The starting design is an antibody Fv with no reliably predicted way of sitting on its target, a DUF4177 domain-containing protein from Bacillota. All structures and binding effects here come from computation, not measurement.

Target: MFTYEFVDVELKGGLKAGKTDGFEHCKEVIVEKAKEGWELVQVVPVGNEKTGVYSIQKYTVIFKVEK

Starting design: VH: QVQLQQSGPRLVRPSQTLSLTCAISGDSLNSNYVSWSWIRQSPSRGLEWLGRTLLRKNQYNDYAVSVKSRITVNPDTSRNQFTLQLNSVTPEDTALYYCARTVSIGLTKYLDYWGQGTLVTVSS VL: QSALTQPASVSGSPGQSITISCTGTSSNVGYLNYVSWYQQHPDKAPKVLLYDVSKRLSGVSSRFSGSKSGNTASLTISGLQAEDQADYHCSSFANLSELVFGGGTKLTVL

The two are predicted to dock like this:
């Protein structure tokens, strides 16, 4: 039996498009959660729909966790 | 109710190894979402996180940079306890030592259950 | 020497509100929601009050609140009571596997 866990990693400093600091933090989260046996499913960039230009506001890291 | 009970010597000579034990009741070393930490407290440095053990299928240990070369934390599942070993101690290692349970869920981490504390003096 | 800077002491009268600051860097307090607060009475182990900047543990009075602006987190205690007299410690992550603490703040209730 599996469950899914969602870890949100927000971009540092708000709306600074093009920076990769948030994604580097996702890698840290992935490594840390792998120690707990969580299986990485996907990293999803979550965009801002208001601007008409895609800008990433956060990353959602999706894990599969065995119950 | 989770309880952490500490034991170990209170006086250690310089250059020897400081060894402390933390026995867990009301929880298991390998419970999900938790890991097991050692912290010390002194008037000059305040609270100082030393390291932790995370036990699942594999054992993972993480240590503070300041003590990484001298510290070992060992889990013992048969006794449901974990130990601190700090090698080559000096008087600067004199402190009140605590064990604690660390909750780790996503990006959340905090220390929710603490042992009673053990004052360890390093002196000739 | 503490990774996080707190005032050494703060005082207030019963019924007042006080705020304790905790200043770190953009790599810890200033990054995401990596802040927790602990209360420690004399001769007792610390007790966690808040995590994720502002979330209260079950059983913690709503008089305790937390916030963050930039690299500085704040613990606010409203309606001060005599039993609030204690040491208060903030914590953050140096990285996801290493915790750091502030130097602690002694709160005196006059």
């Amino acid at each position: 039996m599996f469950t899914y866990e969602f870890v949100d990693v927000e971009l540092k400093g708000g709306l600074k498009a093009g920076k990769t600091d948030g994604f580097e933090h996702c890698k840290e989260v992935i490594v840390e959660k792998a120690k707990e046996g969580w299986e990485l499913v996907q990293v999803v960039p979550v965009g801002n729909e208001k601007t008409g230009v895609y800008s990433i506001q956060k990353y959602t890291v999706i894990f599969k966790v065995e119950k | 109710q989770v309880q952490l009970q500490q034991s170990g010597p209170r006086l250690v000579r310089p250059s020897q190894t400081l060894s402390l034990t933390c026995a867990i009741s009301g929880d298991s070393l390998n419970s999900n979402y938790v890991s097991w930490s050692w912290i010390r407290q002194s008037p000059s440095r305040g609270l100082e996180w030393l390291g932790r053990t995370l036990l699942r299928k594999n054992q993972y240990n993480d240590y503070a940079v300041s003590v990484k070369s001298r510290i070992t934390v060992n889990p013992d599942t048969s006794r449901n306890q974990f130990t601190l070993q700090l090698n080559s101690v000096t008087p600067e290692d004199t402190a009140l030592y605590y064990c604690a349970r660390t909750v780790s869920i996503g990006l959340t981490k905090y220390l929710d259950y603490w042992g009673q504390g053990t004052l360890v003096t390093v002196s000739s | 020497q503490s990774a996080l800077t707190q005032p050494a002491s703060v005082s207030g009268s019963p019924g007042q509100s006080i705020t304790i600051s905790c200043t770190g860097t953009s790599s810890n307090v200033g990054y995401l929601n990596y802040v927790s607060w602990y209360q420690q009475h004399p001769d007792k182990a610390p007790k966690v009050l808040l995590y994720d900047v502002s979330k209260r543990l079950s059983g913690v009075s709503s008089r305790f609140s937390g916030s963050k602006s930039g690299n500085t987190a704040s613990l606010t205690i409203s309606g001060l009571q005599a039993e609030d007299q204690a040491d208060y410690h903030c914590s953050s992550f140096a990285n996801l596997s290493e915790l750091v603490f502030g130097g602690g703040t002694k709160l005196t209730v006059l």

Numbering is sequential along each chain. Binder residues are marked heavy or light, and all others belong to the target.

Is predicted binding weaker or stronger with heavy Tyr33Phe in CDR-H1 and heavy Tyr60Arg in CDR-H2? Weaker, so the start remains the running best. One substitution removes a hydroxyl and the other adds a positive charge, but neither design is placed reliably enough for contacts to explain the loss.

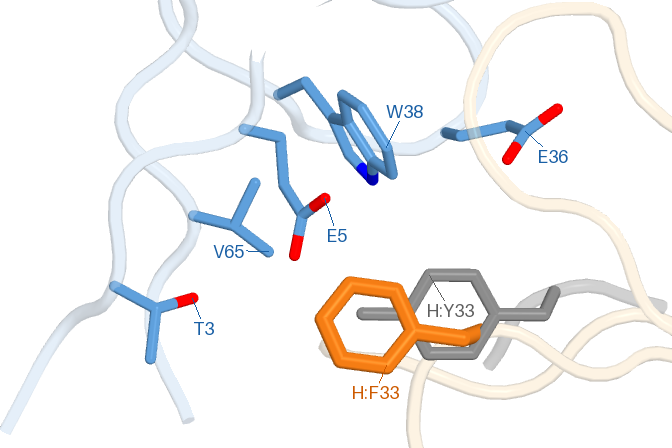
Heavy Tyr33Phe, with the old side chain gray, the new one orange, and target Thr3, Glu5, Glu36, Trp38 and Val65 blue. Only one of the repeated predictions is pictured each time, with dashes for its possible hydrogen bonds; the description keeps to bonds found in a majority of the models.

Is heavy Leu54Ile in CDR-H2 expected to enhance or reduce affinity? It is expected to enhance it greatly, and becomes the running best. The binder now has a defined position, with heavy Ile54 against Lys35 and Glu36 at the end of a target helix. The two side chains are isomers, so branching nearer the backbone probably fits this spot better.

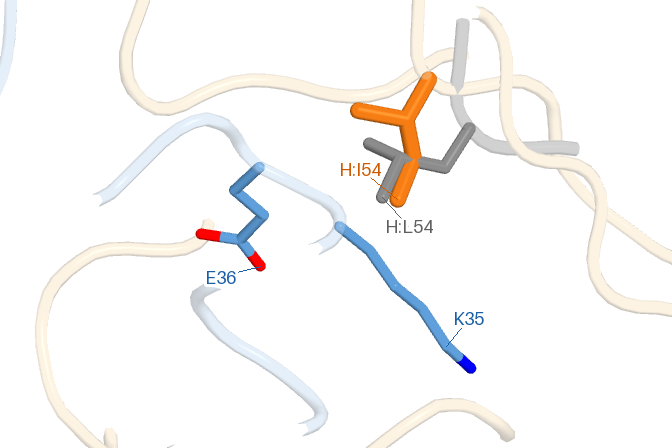
Heavy Leu54Ile with target Lys35 and Glu36.

Are heavy Asn32Pro in CDR-H1 and light Phe93Leu in CDR-L3 likely to make the binder stickier? Yes, it is predicted to be stickier, and both carry forward. Proline gives up asparagine's hydrogen bond to the Glu66 backbone and only grazes the target, but heavy Arg56 switches its own bond from the backbone of Glu36 to that of Glu66. Heavy Tyr33 gains contact with Val65, and heavy Arg52 a salt bridge to Glu36. Light position 93 makes no lasting contact either way, though neither substitution can be credited alone.

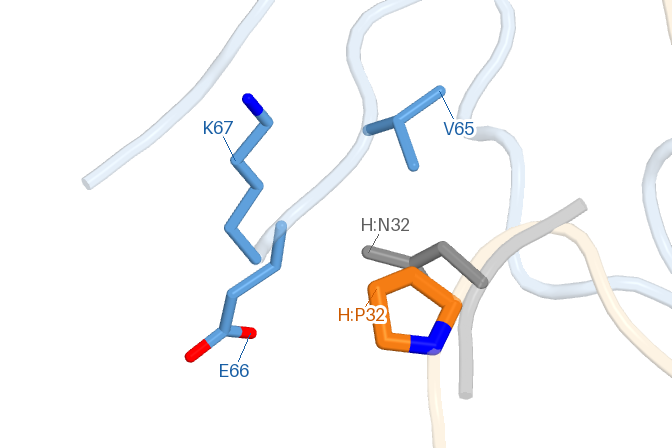
Heavy Asn32Pro with target Val65, Glu66 and Lys67.

Gain, loss or no change from heavy Arg52Lys in CDR-H2? A predicted loss. Arginine forms salt bridges with Glu32 and Glu36, and lysine holds neither, suggesting that reach and shape matter beyond charge. Despite new hydrogen bonds elsewhere, the salt bridges from heavy Asp62 to Lys35 and heavy Lys109 to Glu32 also disappear.

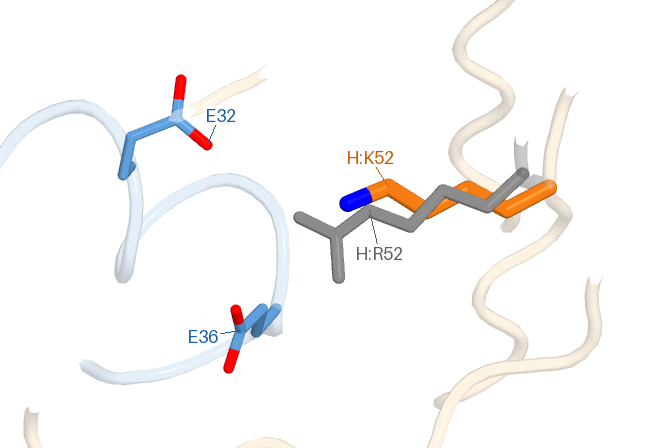
Heavy Arg52Lys with target Glu32 and Glu36.

Do heavy Leu107His in CDR-H3 and light Gly30Arg in CDR-L1 push predicted affinity up or down? Neither direction, it seems, so the running best stands. Histidine keeps leucine's contact with Val7 but trades Val29 for a hydrogen bond to the Asp8 backbone. Arginine rests on Leu15, whereas glycine only brushes Gly14. Gains and losses may cancel.

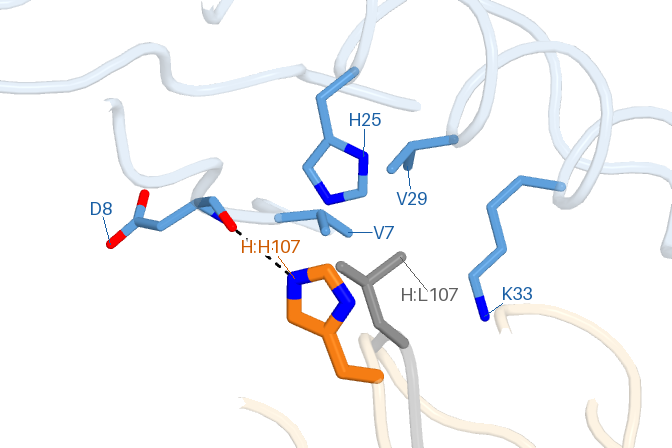
Heavy Leu107His with target Val7, Asp8 and Val29.

Do heavy Ser31Ala in CDR-H1 and heavy Thr102Met in CDR-H3 improve modelled binding? No, the pair is roughly neutral and is not kept. Neither position consistently touches the target before or after, which probably explains the indifference.

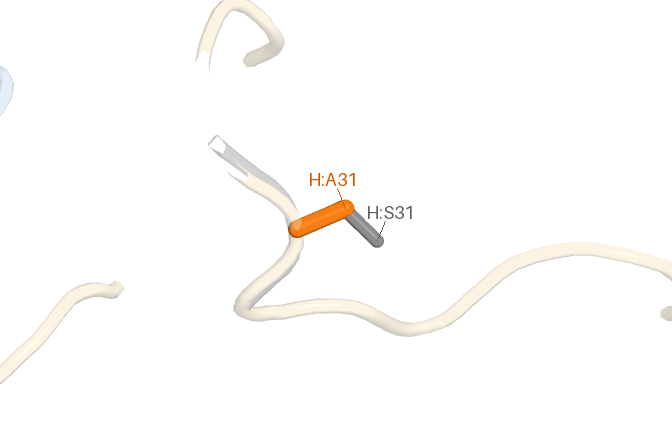
Heavy Ser31Ala, with no target residue near enough to draw.

Weaker or stronger: the binder with heavy Leu107Asp? Predicted to be far weaker. Leucine lies against Val7 and Val29, while aspartate scarcely reaches Val7 and Asp8, and heavy Arg56 shifts back to the Glu36 backbone. Since histidine appears tolerated here, the likely trouble is a short, negative side chain beside hydrophobic residues and another acid.

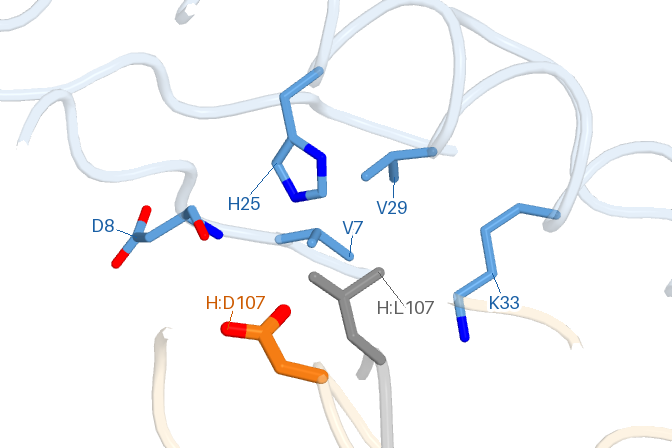
Heavy Leu107Asp with target Val7, Asp8 and Val29.

Is heavy Tyr60Phe expected to be affinity-enhancing or affinity-reducing? It is expected to be neither, and tyrosine stays. Both rings lean on Lys35, so the hydroxyl seems to add little.

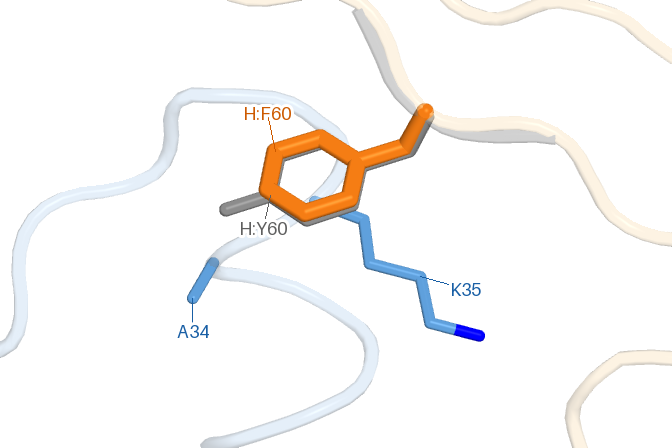
Heavy Tyr60Phe with target Ala34 and Lys35.

Is heavy Tyr33Trp likely to make the binder stickier toward the target? No, it is predicted to be much less sticky. Tyrosine hydrogen-bonds to Thr3 and Glu5 on a target strand and nestles against Glu5, Trp38 and Val65. Tryptophan loses both bonds and the Val65 contact, plausibly because it lacks the hydroxyl and its larger ring fits differently.

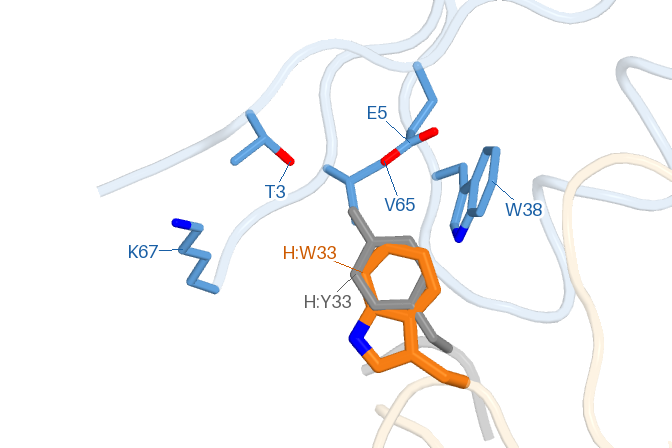
Heavy Tyr33Trp with target Thr3, Glu5, Trp38 and Val65.

Gain, loss or no change from light Ser97His in CDR-L3? Essentially no predicted change, so serine stays. Serine hydrogen-bonds to Glu32 and Lys35. Histidine bonds only to Glu32 but also presses against it, which may compensate.

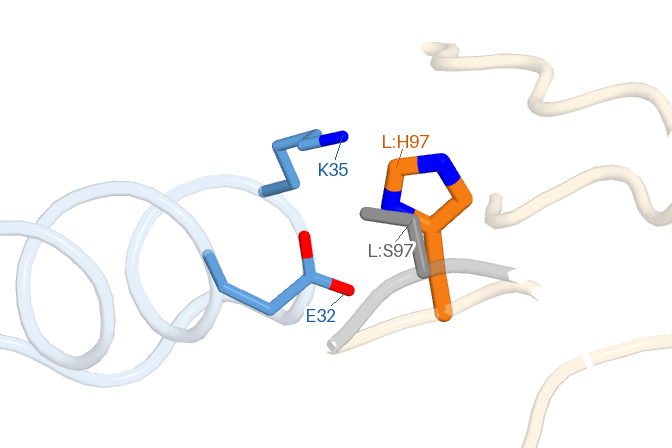
Light Ser97His with target Glu32 and Lys35.

Would you expect light Ser97Glu to push affinity up or down? Down, by prediction. Glutamate loses both hydrogen bonds, and neighbouring light Leu96 comes away from His25 and Glu32. Unlike serine or histidine, a charged glutamate cannot donate a bond to Glu32 and probably repels it.

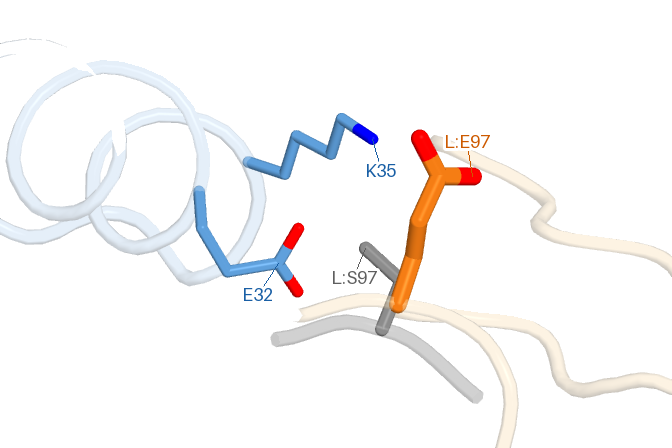
Light Ser97Glu with target Glu32 and Lys35.

Does heavy Ile54Ala improve binding to the target? No, it makes computed binding far worse. Isoleucine's packing against Lys35 and Glu36 dwindles to a faint touch on Glu36. Heavy Tyr60 picks up contacts nearby, but heavy Arg56 loses its bond to the Glu66 backbone. Together with leucine's poor showing, this suggests that the site needs both bulk and a particular shape.

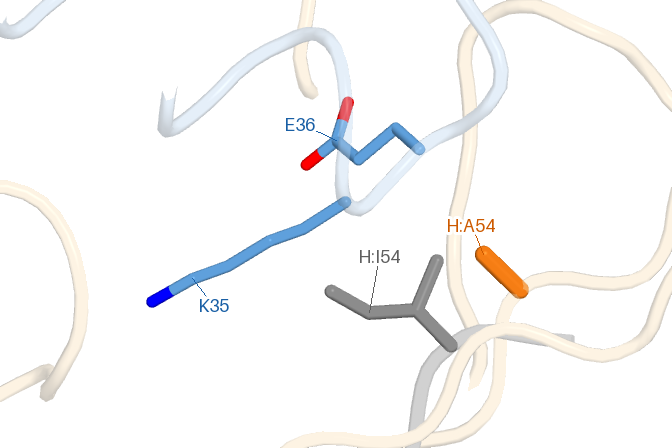
Heavy Ile54Ala with target Lys35 and Glu36.

Is predicted binding weaker or stronger with heavy Gly106Lys in CDR-H3? Neither, and glycine stays. Both residues hydrogen-bond to Lys33 through their own backbone. Lysine adds contact with Val7 and a bond to the Phe6 backbone, so the contacts do not explain the lack of gain.

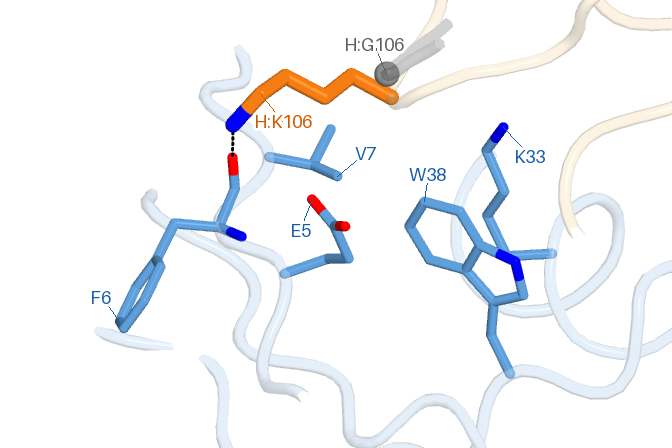
Heavy Gly106Lys with target Phe6, Val7 and Lys33.

Is heavy Ser35Ile in CDR-H1 expected to enhance or reduce affinity? It is expected to enhance it, and joins the running best. Serine makes no persistent contact, whereas isoleucine reaches Glu36. Heavy Arg52 loses its salt bridge to that residue, but heavy Asp62 no longer sits close to the like-charged Glu32. Added packing and eased repulsion may outweigh the lost bridge.

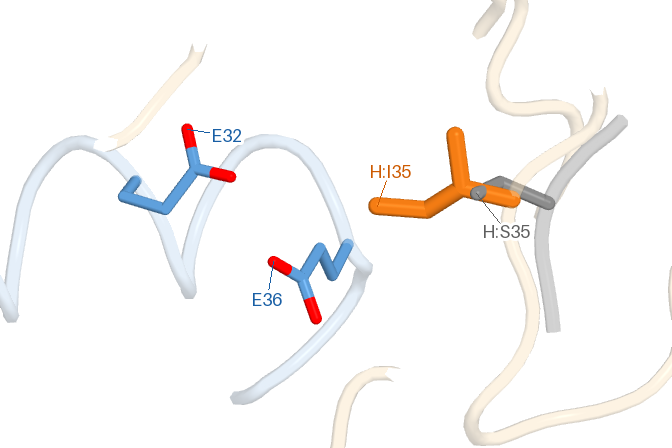
Heavy Ser35Ile with target Glu32 and Glu36.

With heavy Ile35 in place, is heavy Gly106Lys likely to make the binder stickier? No, predicted binding is about the same, and glycine stays. Lysine again adds contact with Val7 and keeps the bond to Lys33. That bond needs no side chain, which may be why either residue serves.

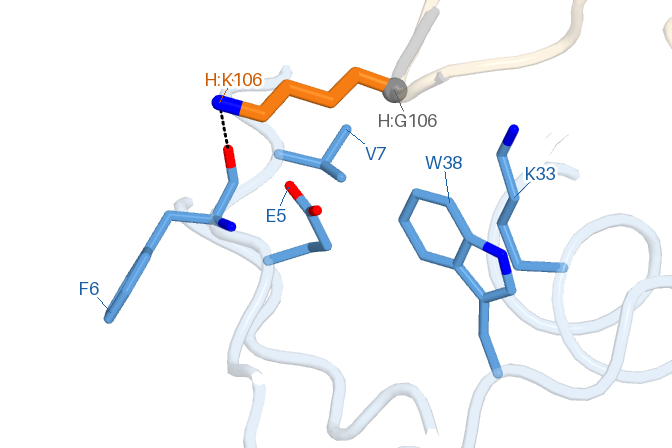
Heavy Gly106Lys with target Phe6, Val7 and Lys33.

The best design overall carries heavy Asn32Pro, heavy Ser35Ile, heavy Leu54Ile and light Phe93Leu. It is predicted to bind far better than the start, with moderate confidence in its modelled interface.

Final design: VH: QVQLQQSGPRLVRPSQTLSLTCAISGDSLNSPYVIWSWIRQSPSRGLEWLGRTILRKNQYNDYAVSVKSRITVNPDTSRNQFTLQLNSVTPEDTALYYCARTVSIGLTKYLDYWGQGTLVTVSS VL: QSALTQPASVSGSPGQSITISCTGTSSNVGYLNYVSWYQQHPDKAPKVLLYDVSKRLSGVSSRFSGSKSGNTASLTISGLQAEDQADYHCSSLANLSELVFGGGTKLTVL

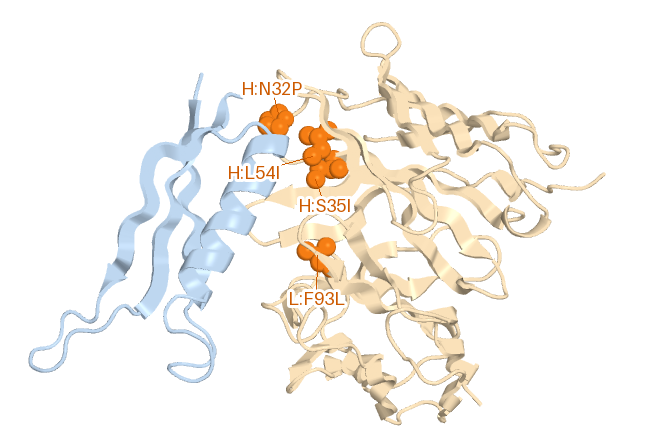
The final complex, with the target pale blue, the binder pale orange and side chains that differ from the start as orange spheres.

The predictions favor a binder that grips the target helix from His25 to Glu36 with both packing and complementary charge. Isoleucines at heavy positions 35 and 54 cover the helix end, beside an aromatic ring at heavy position 60. Heavy Arg52 and heavy Lys109 meet the helix's glutamates, heavy Asp62 pairs with Lys35, and light position 97 suits a hydrogen-bond donor. Around the helix, the predictions favor tyrosine at heavy position 33 for Glu5, Trp38 and Val65, leucine or possibly histidine at heavy position 107 against Val7, and heavy Arg56 holding the Glu66 backbone. They disfavor acids at heavy position 107 and light position 97, tryptophan at heavy position 33, lysine at heavy position 52, and alanine or leucine at heavy position 54.